The binder covers a patch of the AP complex sigma subunit where a loop runs into a short helical stretch, with neighboring loops and strands alongside. The patch offers a mixture of hydrophobic side chains, charged groups and exposed backbone. All structures and outcomes described here are unverified predictions from a structural model, computed rather than measured.

Target sequence: MIRFILLQNRQGKTRLAKYYVPLEDSEKHKVEGEVHRLVVNRDPKFTNFVEFRTHKVIYRRYAGLFFAICVDITDNELAYLECIHLFVEILDHFFSNVCELDLVFNFHKVYLILDEFILAGELQETSKKAIIERMGELEKLD

Starting binder sequence: GLPALQRRLRRNQAADDAFAAEVIAENERLGGDRSDPRFQRRVAALKALFRYVQRLEAEVERRERQ

Predicted structure:
């Protein structure tokens, strides 16, 4: 089960946060700071996952963007690394070389994309074509 | 070599961070209005730098795994 998803810049500014477990806002800020410290300076030779409290964080770096997913300690890291990769590929499709500015300016669309493949902490859709088609339909309603 | 490539990567990461901050601040001053062609060109330049940093990261990673 996914507990939360974060996308942060190198300075630790949160650009996307989705929590699938209830946390108070003060705890969310602590979590975001702790995750940033764990991933921002981690040697790229090390594995793309690290223990975080009683869970683990799976992450990838995309230039100045750090994508992190917190999952149960027993979850398969490879499935969530593929999930991160899929999400970024879809963002690249919609924003033509996605960058930090796109997340800030189009945050509503970014959250809609996220919700197409994850619901209540569970992966729903893993087909890139299906998500792109669904988003195209949603954009016609705007 | 690898040390020179790593230095180039760090410089371009810093440039990307600074440029992204500038463009985001400019977007806020414009109230989210992105119709100005000069601003559109700056966005395109930021995206090009962002992609260049990704290429440098991939090349550094490839050489470190040898």
């Amino acid at each position: 089960m996914i507990r939360f998803i974060l996308l942060q810049n190198r300075q630790g500014k949160t650009r996307l946060a989705k929590y699938y477990v209830p946390l108070e806002d003060s705890e969310k800020h602590k979590v975001e700071g702790e995750v940033h410290r764990l991933v921002v300076n981690r040697d790229p030779k090390f594995t793309n996952f690290v223990e975080f409290r009683t869970h683990k964080v799976i992450y990838r770096r995309y230039a100045g963007l750090f994508f992190a997913i917190c999952v149960d300690i027993t979850d398969n890291e490879l499935a969530y690394l593929e999930c991160i990769h899929l999400f970024v590929e879809i963002l690249d499709h919609f924003f033509s070389n996605v960058c930090e500015l796109d997340l800030v300016f189009n945050f509503h669309k970014v959250y809609l994309i996220l919700d197409e493949f994850i619901l209540a902490g569970e992966l729903q859709e893993t087909s890139k074509k299906a998500i792109i088609e669904r988003m195209g339909e949603l954009e016609k309603l705007d | 070599g690898l040390p020179a490539l790593q230095r180039r990567l760090r410089r371009n990461q810093a440039a990307d961070d600074a440029f992204a901050a500038e463009v985001i601040a400019e977007n806020e001053r414009l109230g989210g209005d992105r119709s100005d062609p000069r601003f559109q060109r700056r966005v395109a330049a930021l995206k090009a730098l962002f992609r260049y940093v990704q290429r440098l990261e991939a090349e550094v990673e490839r050489r470190e795994r040898q």

The binder has 66 residues, forming two helices joined by a loop. Its first helix sets Asp17 against the target's Arg10 and Gln11, and Val23, Ile24 and Asn27 against the target's Leu101. Its second helix runs past the target loops bearing Cys99 and Ala63. Each design is compared with the baseline, the best binder so far, which is initially this one.

The binder bearing F50H is predicted to underperform the baseline. Phe50, on the second helix, lies against the target's Ala63, Leu65, Val98 and Cys99, whereas histidine keeps only Cys99. In this setting, the smaller, more polar ring apparently gives up hydrophobic packing without making up for it.

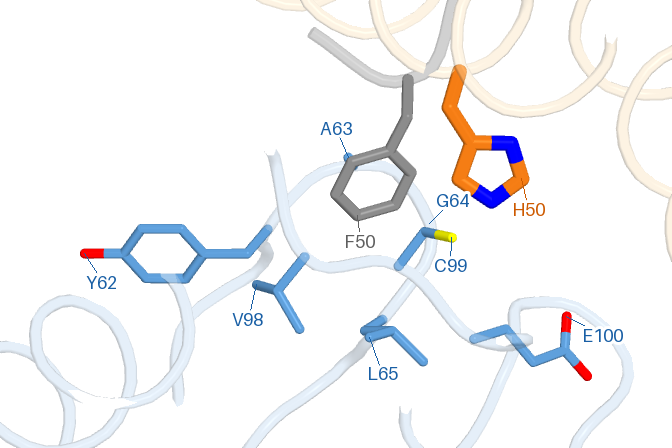
F50H, with the old side chain in gray, the new one in orange, and target residues including Ala63, Leu65, Val98 and Cys99 in blue. Only one of the repeated predictions is pictured each time, with dashes for its possible hydrogen bonds; the text goes by what most predictions agree on, which may be fewer bonds.

A quick pass on K47L suggests that it badly hurts predicted binding. Lys47, on the second helix, forms a salt bridge with the target's Asp102, hydrogen bonds to the backbone of Phe95 and Ser96, and rests against Cys99. Leucine has neither a charge nor a side-chain donor, which probably explains why the model can no longer place the binder with confidence.

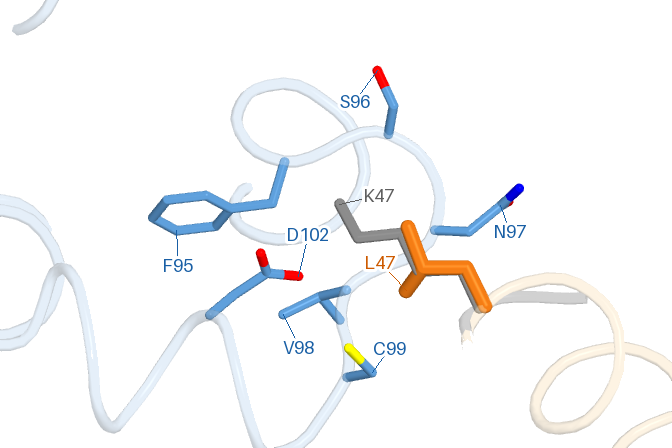
K47L, laid onto the earlier design's pose, with target residues Phe95 to Cys99 and Asp102.

The G32W variant loses predicted affinity. Position 32 is in the binder's loop, and neither residue there makes lasting contact with the target. Elsewhere, the binder's Asn27 and Arg34 leave the target's Leu101, while its Phe39 meets the target's Phe105. Glycine may permit a loop shape that tryptophan resists, though the contacts do not establish this.

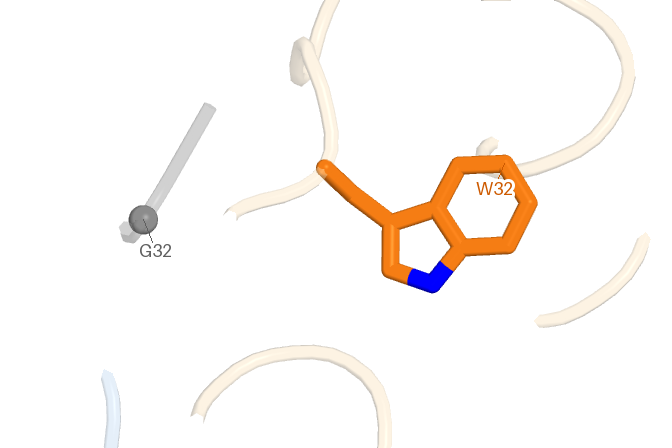
G32W, with the old binder laid onto the new pose and no target residue near enough to draw.

It would seem that R51F leaves computed affinity lower. Arg51, on the second helix, both lies against the target's Asn97 and hydrogen bonds to it, while phenylalanine only grazes it. A nonpolar ring is likely a poor partner for this polar part of the loop.

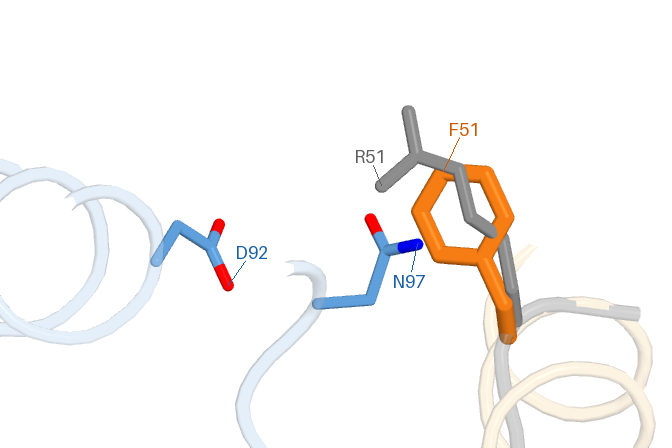
R51F beside the target's Asp92 and Asn97.

The binder bearing A20H is expected to perform like the baseline. Ala20, on the first helix, just reaches the target's Glu100, and histidine settles against both Glu100 and Leu101. However, the binder's Asn27 and Arg34 come off Leu101, and its Glu57 stops packing against the target's Arg61. Gains and losses may cancel, and the change is not kept.

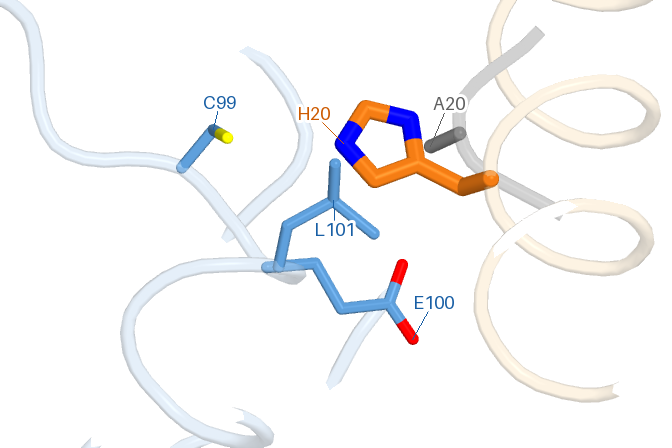
A20H beside the target's Cys99, Glu100 and Leu101.

R34M appears to hurt modelled binding severely. Arg34 reaches from the binder's loop to the target's Leu101, and with methionine there is no reliable bound arrangement. Methionine normally packs well against leucine, so arginine probably supplies something more, perhaps through its charge or its ability to hydrogen bond.

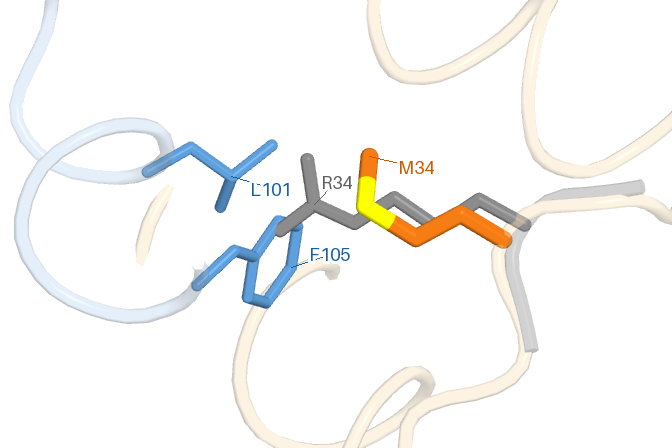
R34M with the target's Leu101 and Phe105.

The V53I variant loses affinity in the model. Val53, on the second helix, touches the target's Ala63, but isoleucine holds no consistent contact despite being larger. The binder's Lys47 also loses its hydrogen bond to the backbone of the target's Ser96. The extra carbon may shift how the helix sits.

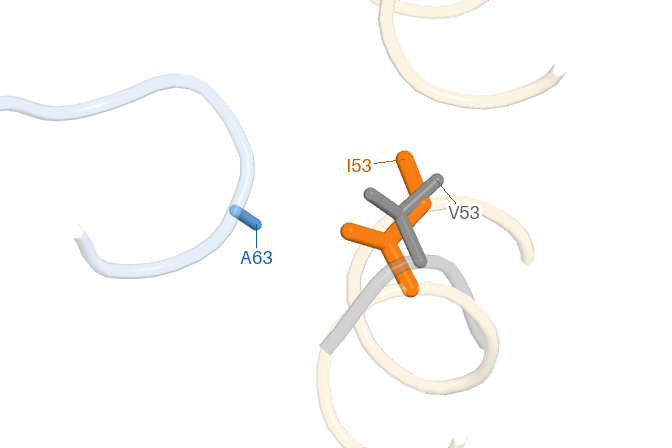
V53I next to the target's Ala63.

It would seem that E64W leaves predicted affinity where it was. Glu64, near the end of the second helix, lies against the target's Lys45 and close to the similarly negative Asp43. Tryptophan removes that possible repulsion and keeps the Lys45 contact, while the binder's Asp17 loses its packing with the target's Gln11. With no net benefit, glutamate stays.

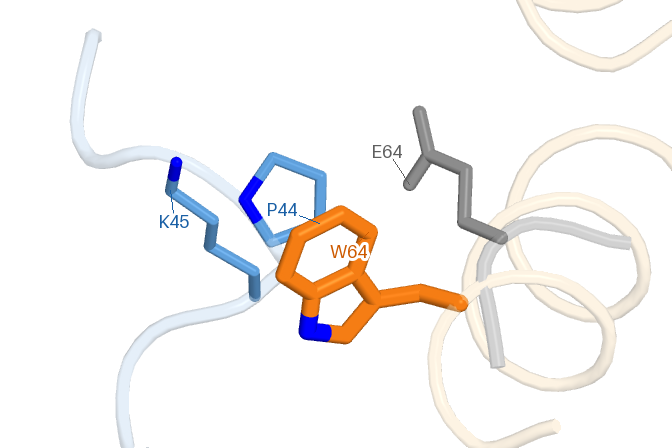
E64W beside the target's Pro44 and Lys45.

The binder bearing D17A is predicted to fall far below the baseline. Asp17 nestles against the target's Arg10 and Gln11, making a salt bridge with the arginine and a hydrogen bond with the glutamine. Alanine can form neither, and the binder's placement becomes uncertain. The carboxylate therefore looks like an anchor for the first helix.

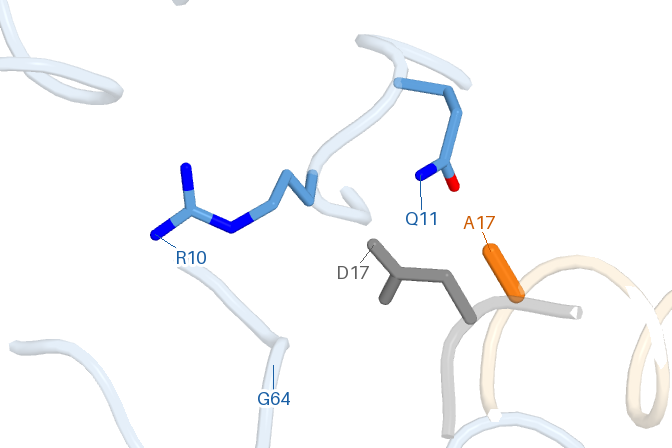
D17A with the target's Arg10, Gln11 and Gly64.

A quick look at R34V suggests that it hurts computed binding. Valine is short and branched where the loop's arginine stretches to the target's Leu101, and again the model settles on no trustworthy complex. The penalty is smaller than with methionine, but both results imply that a hydrophobic side chain is not enough here.

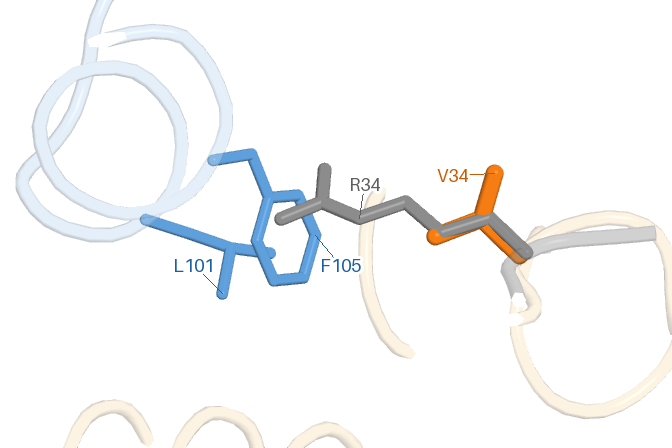
R34V with the target's Leu101 and Phe105.

The L46W variant suffers a large loss of predicted affinity. Leu46, on the second helix, only brushes the target's Cys99 and Leu101. Tryptophan may be too bulky for the space between the proteins, although there is no dependable bound structure in which to check.

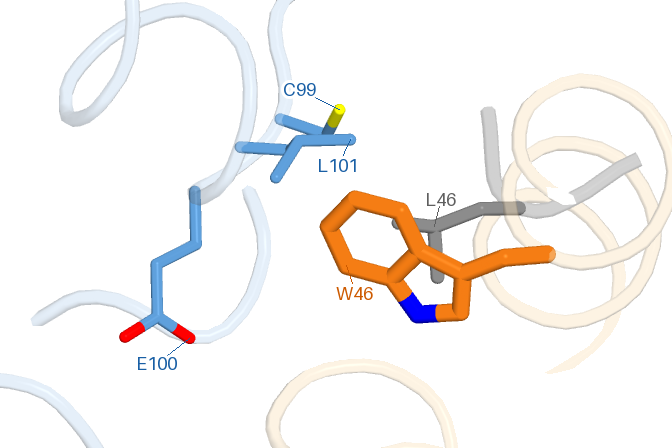
L46W facing the target's Cys99, Glu100 and Leu101.

It would seem that L46H leaves modelled affinity higher. Histidine sits against the target's Cys99 and Leu101, which leucine scarcely reaches, so a compact, flat ring plausibly fits where tryptophan does not. The binder's Lys47 gains a hydrogen bond to the backbone of the target's Asn97, and its Phe39 meets the target's Phe105. Meanwhile, the binder's Ile24 leaves the target's Glu100, and Asn27 and Arg34 leave Leu101. That last loss has now accompanied worse, unchanged and better outcomes, so it explains little by itself. L46H is carried forward as the new baseline.

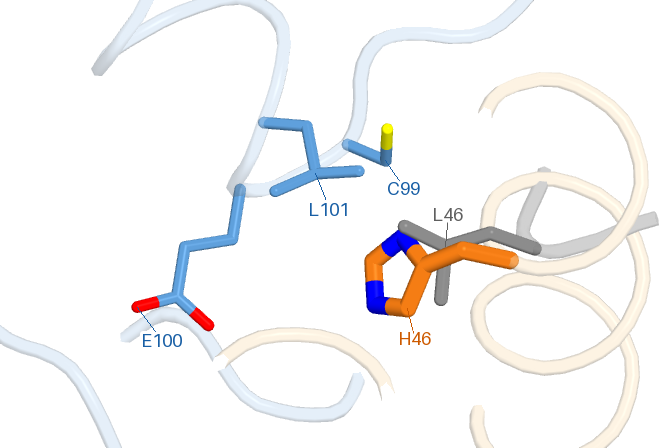
L46H facing the target's Cys99, Glu100 and Leu101.

With E64Q added, the binder is predicted to perform like this baseline. Glu64 now only skims the target's Pro44 and Lys45, and glutamine does likewise while also brushing Asp43. As with tryptophan, removing the charge seems to matter little at this edge of the interface, and the change is dropped.

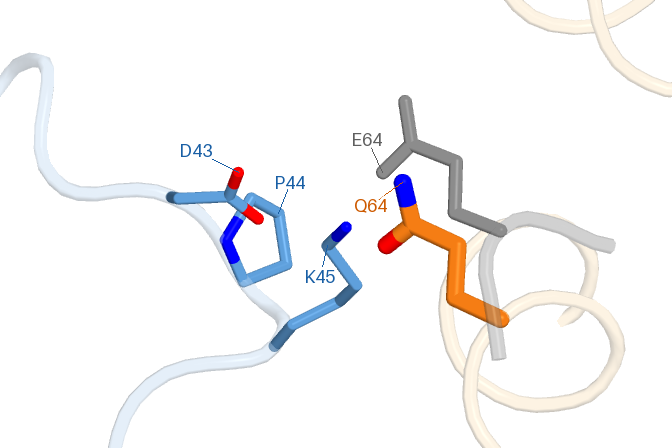
E64Q near the target's Asp43, Pro44 and Lys45.

H46Q seems to hurt predicted binding. Glutamine retains the contact with the target's Leu101 but loses Cys99. Since both side chains are polar, histidine's advantage probably comes from the shape of its ring, and His46 stays.

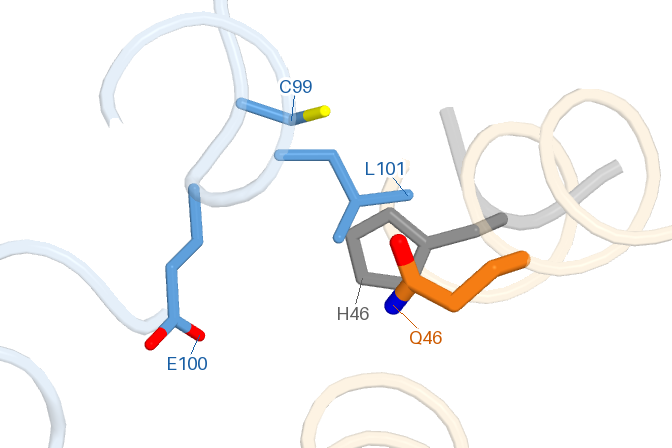
H46Q facing the target's Cys99, Glu100 and Leu101.

The F50H variant, now made alongside His46, gains predicted affinity. In this baseline, Phe50 lies against the target's Ala63, Gly64, Leu65 and Cys99. His50 instead contacts Ala63, Asn97, Val98 and Cys99, and hydrogen bonds to the backbone of Asn97 and Val98. Elsewhere, the binder's Arg51 gains a hydrogen bond to the target's Ser96, its Ile24 regains Glu100, and its Val43 moves from Leu101 to Phe105, while its Lys47 and Val53 lose some packing.

The same change is unfavorable alongside Leu46, where His50 makes no such hydrogen bonds. His46, one helical turn away, may seat the helix so that His50 can reach the target's backbone. A substitution's value can thus depend on its neighbors. The design with both histidines becomes the baseline.

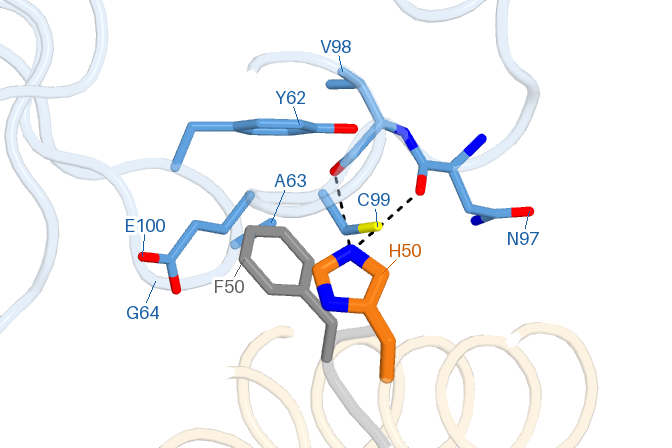
F50H with target residues including Ala63, Asn97, Val98 and Cys99.

It would seem that A48R leaves expected affinity unchanged. Although position 48 is next to the binder's Lys47, neither alanine nor arginine engages the target steadily. The added charge presumably has no partner within reach, and it is not kept.

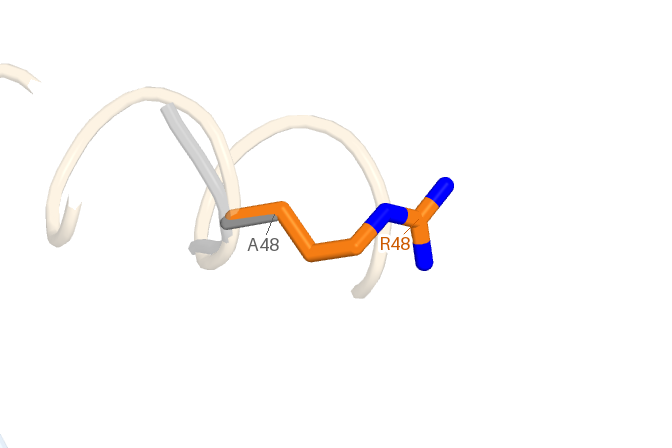
A48R, with no target residue close enough to draw.

The binder bearing N27H underperforms the baseline in the model. Asn27, on the first helix, now rests against the target's Phe105, and histidine does too. However, the binder's Arg34 loses a hydrogen bond to the backbone of Phe105, and its Arg51 loses the bond to the target's Ser96. The larger ring may disturb those interactions indirectly, and asparagine stays.

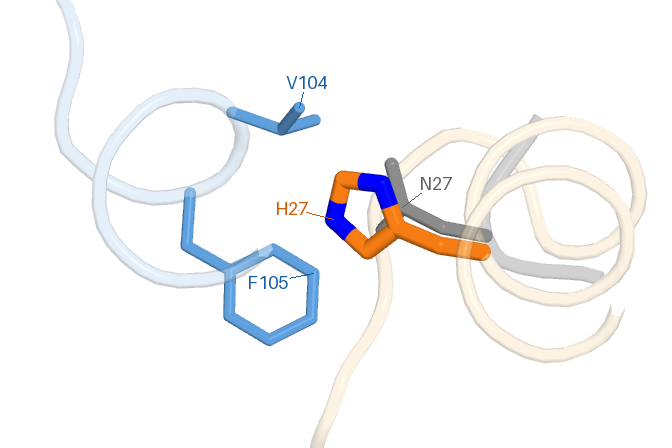
N27H beside the target's Val104 and Phe105.

The best design overall is L46H+F50H, which is predicted to be far better than the starting binder and has a confidently modelled interface.

Final binder sequence: GLPALQRRLRRNQAADDAFAAEVIAENERLGGDRSDPRFQRRVAAHKALHRYVQRLEAEVERRERQ

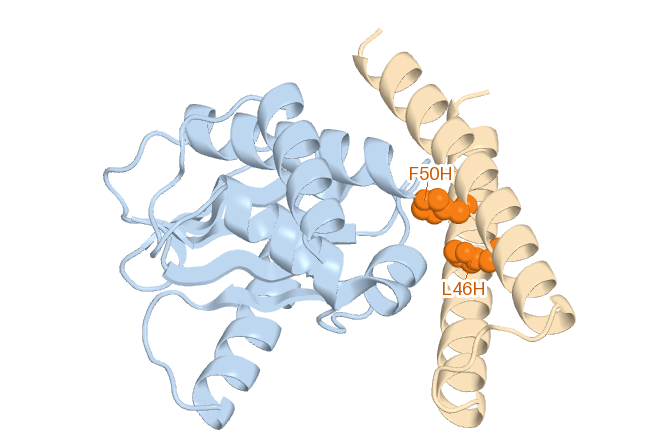
The final complex, with the target in pale blue, the binder in pale orange and the L46H+F50H side chains as orange spheres.

The predictions favor a binder that meets the target's Phe95 to Cys99 stretch with well-placed polar groups. On the binder, that means lysine at 47 to bond with the target's backbone and pair with its Asp102, arginine at 51 for its Ser96 and Asn97, and a compact histidine at 46 against its Cys99 and Leu101. Histidine at 50 adds backbone hydrogen bonds when His46 is present. The predictions also favor keeping the binder's Asp17 opposite the target's Arg10 and Gln11, and its Asn27 and Arg34 beside the target's Phe105. The binder's hydrophobic Val23, Ile24, Phe39 and Val43 cover the target's Leu101, Val104 and Phe105, though no design tests them directly.

The changes predicted to be worth avoiding are hydrophobic replacements at binder positions 17, 34, 47 and 51, tryptophan or glutamine in place of His46, and the larger side chains tried at 27, 32 and 53. Positions 20, 48 and 64 tolerate the changes tried, with no predicted gain.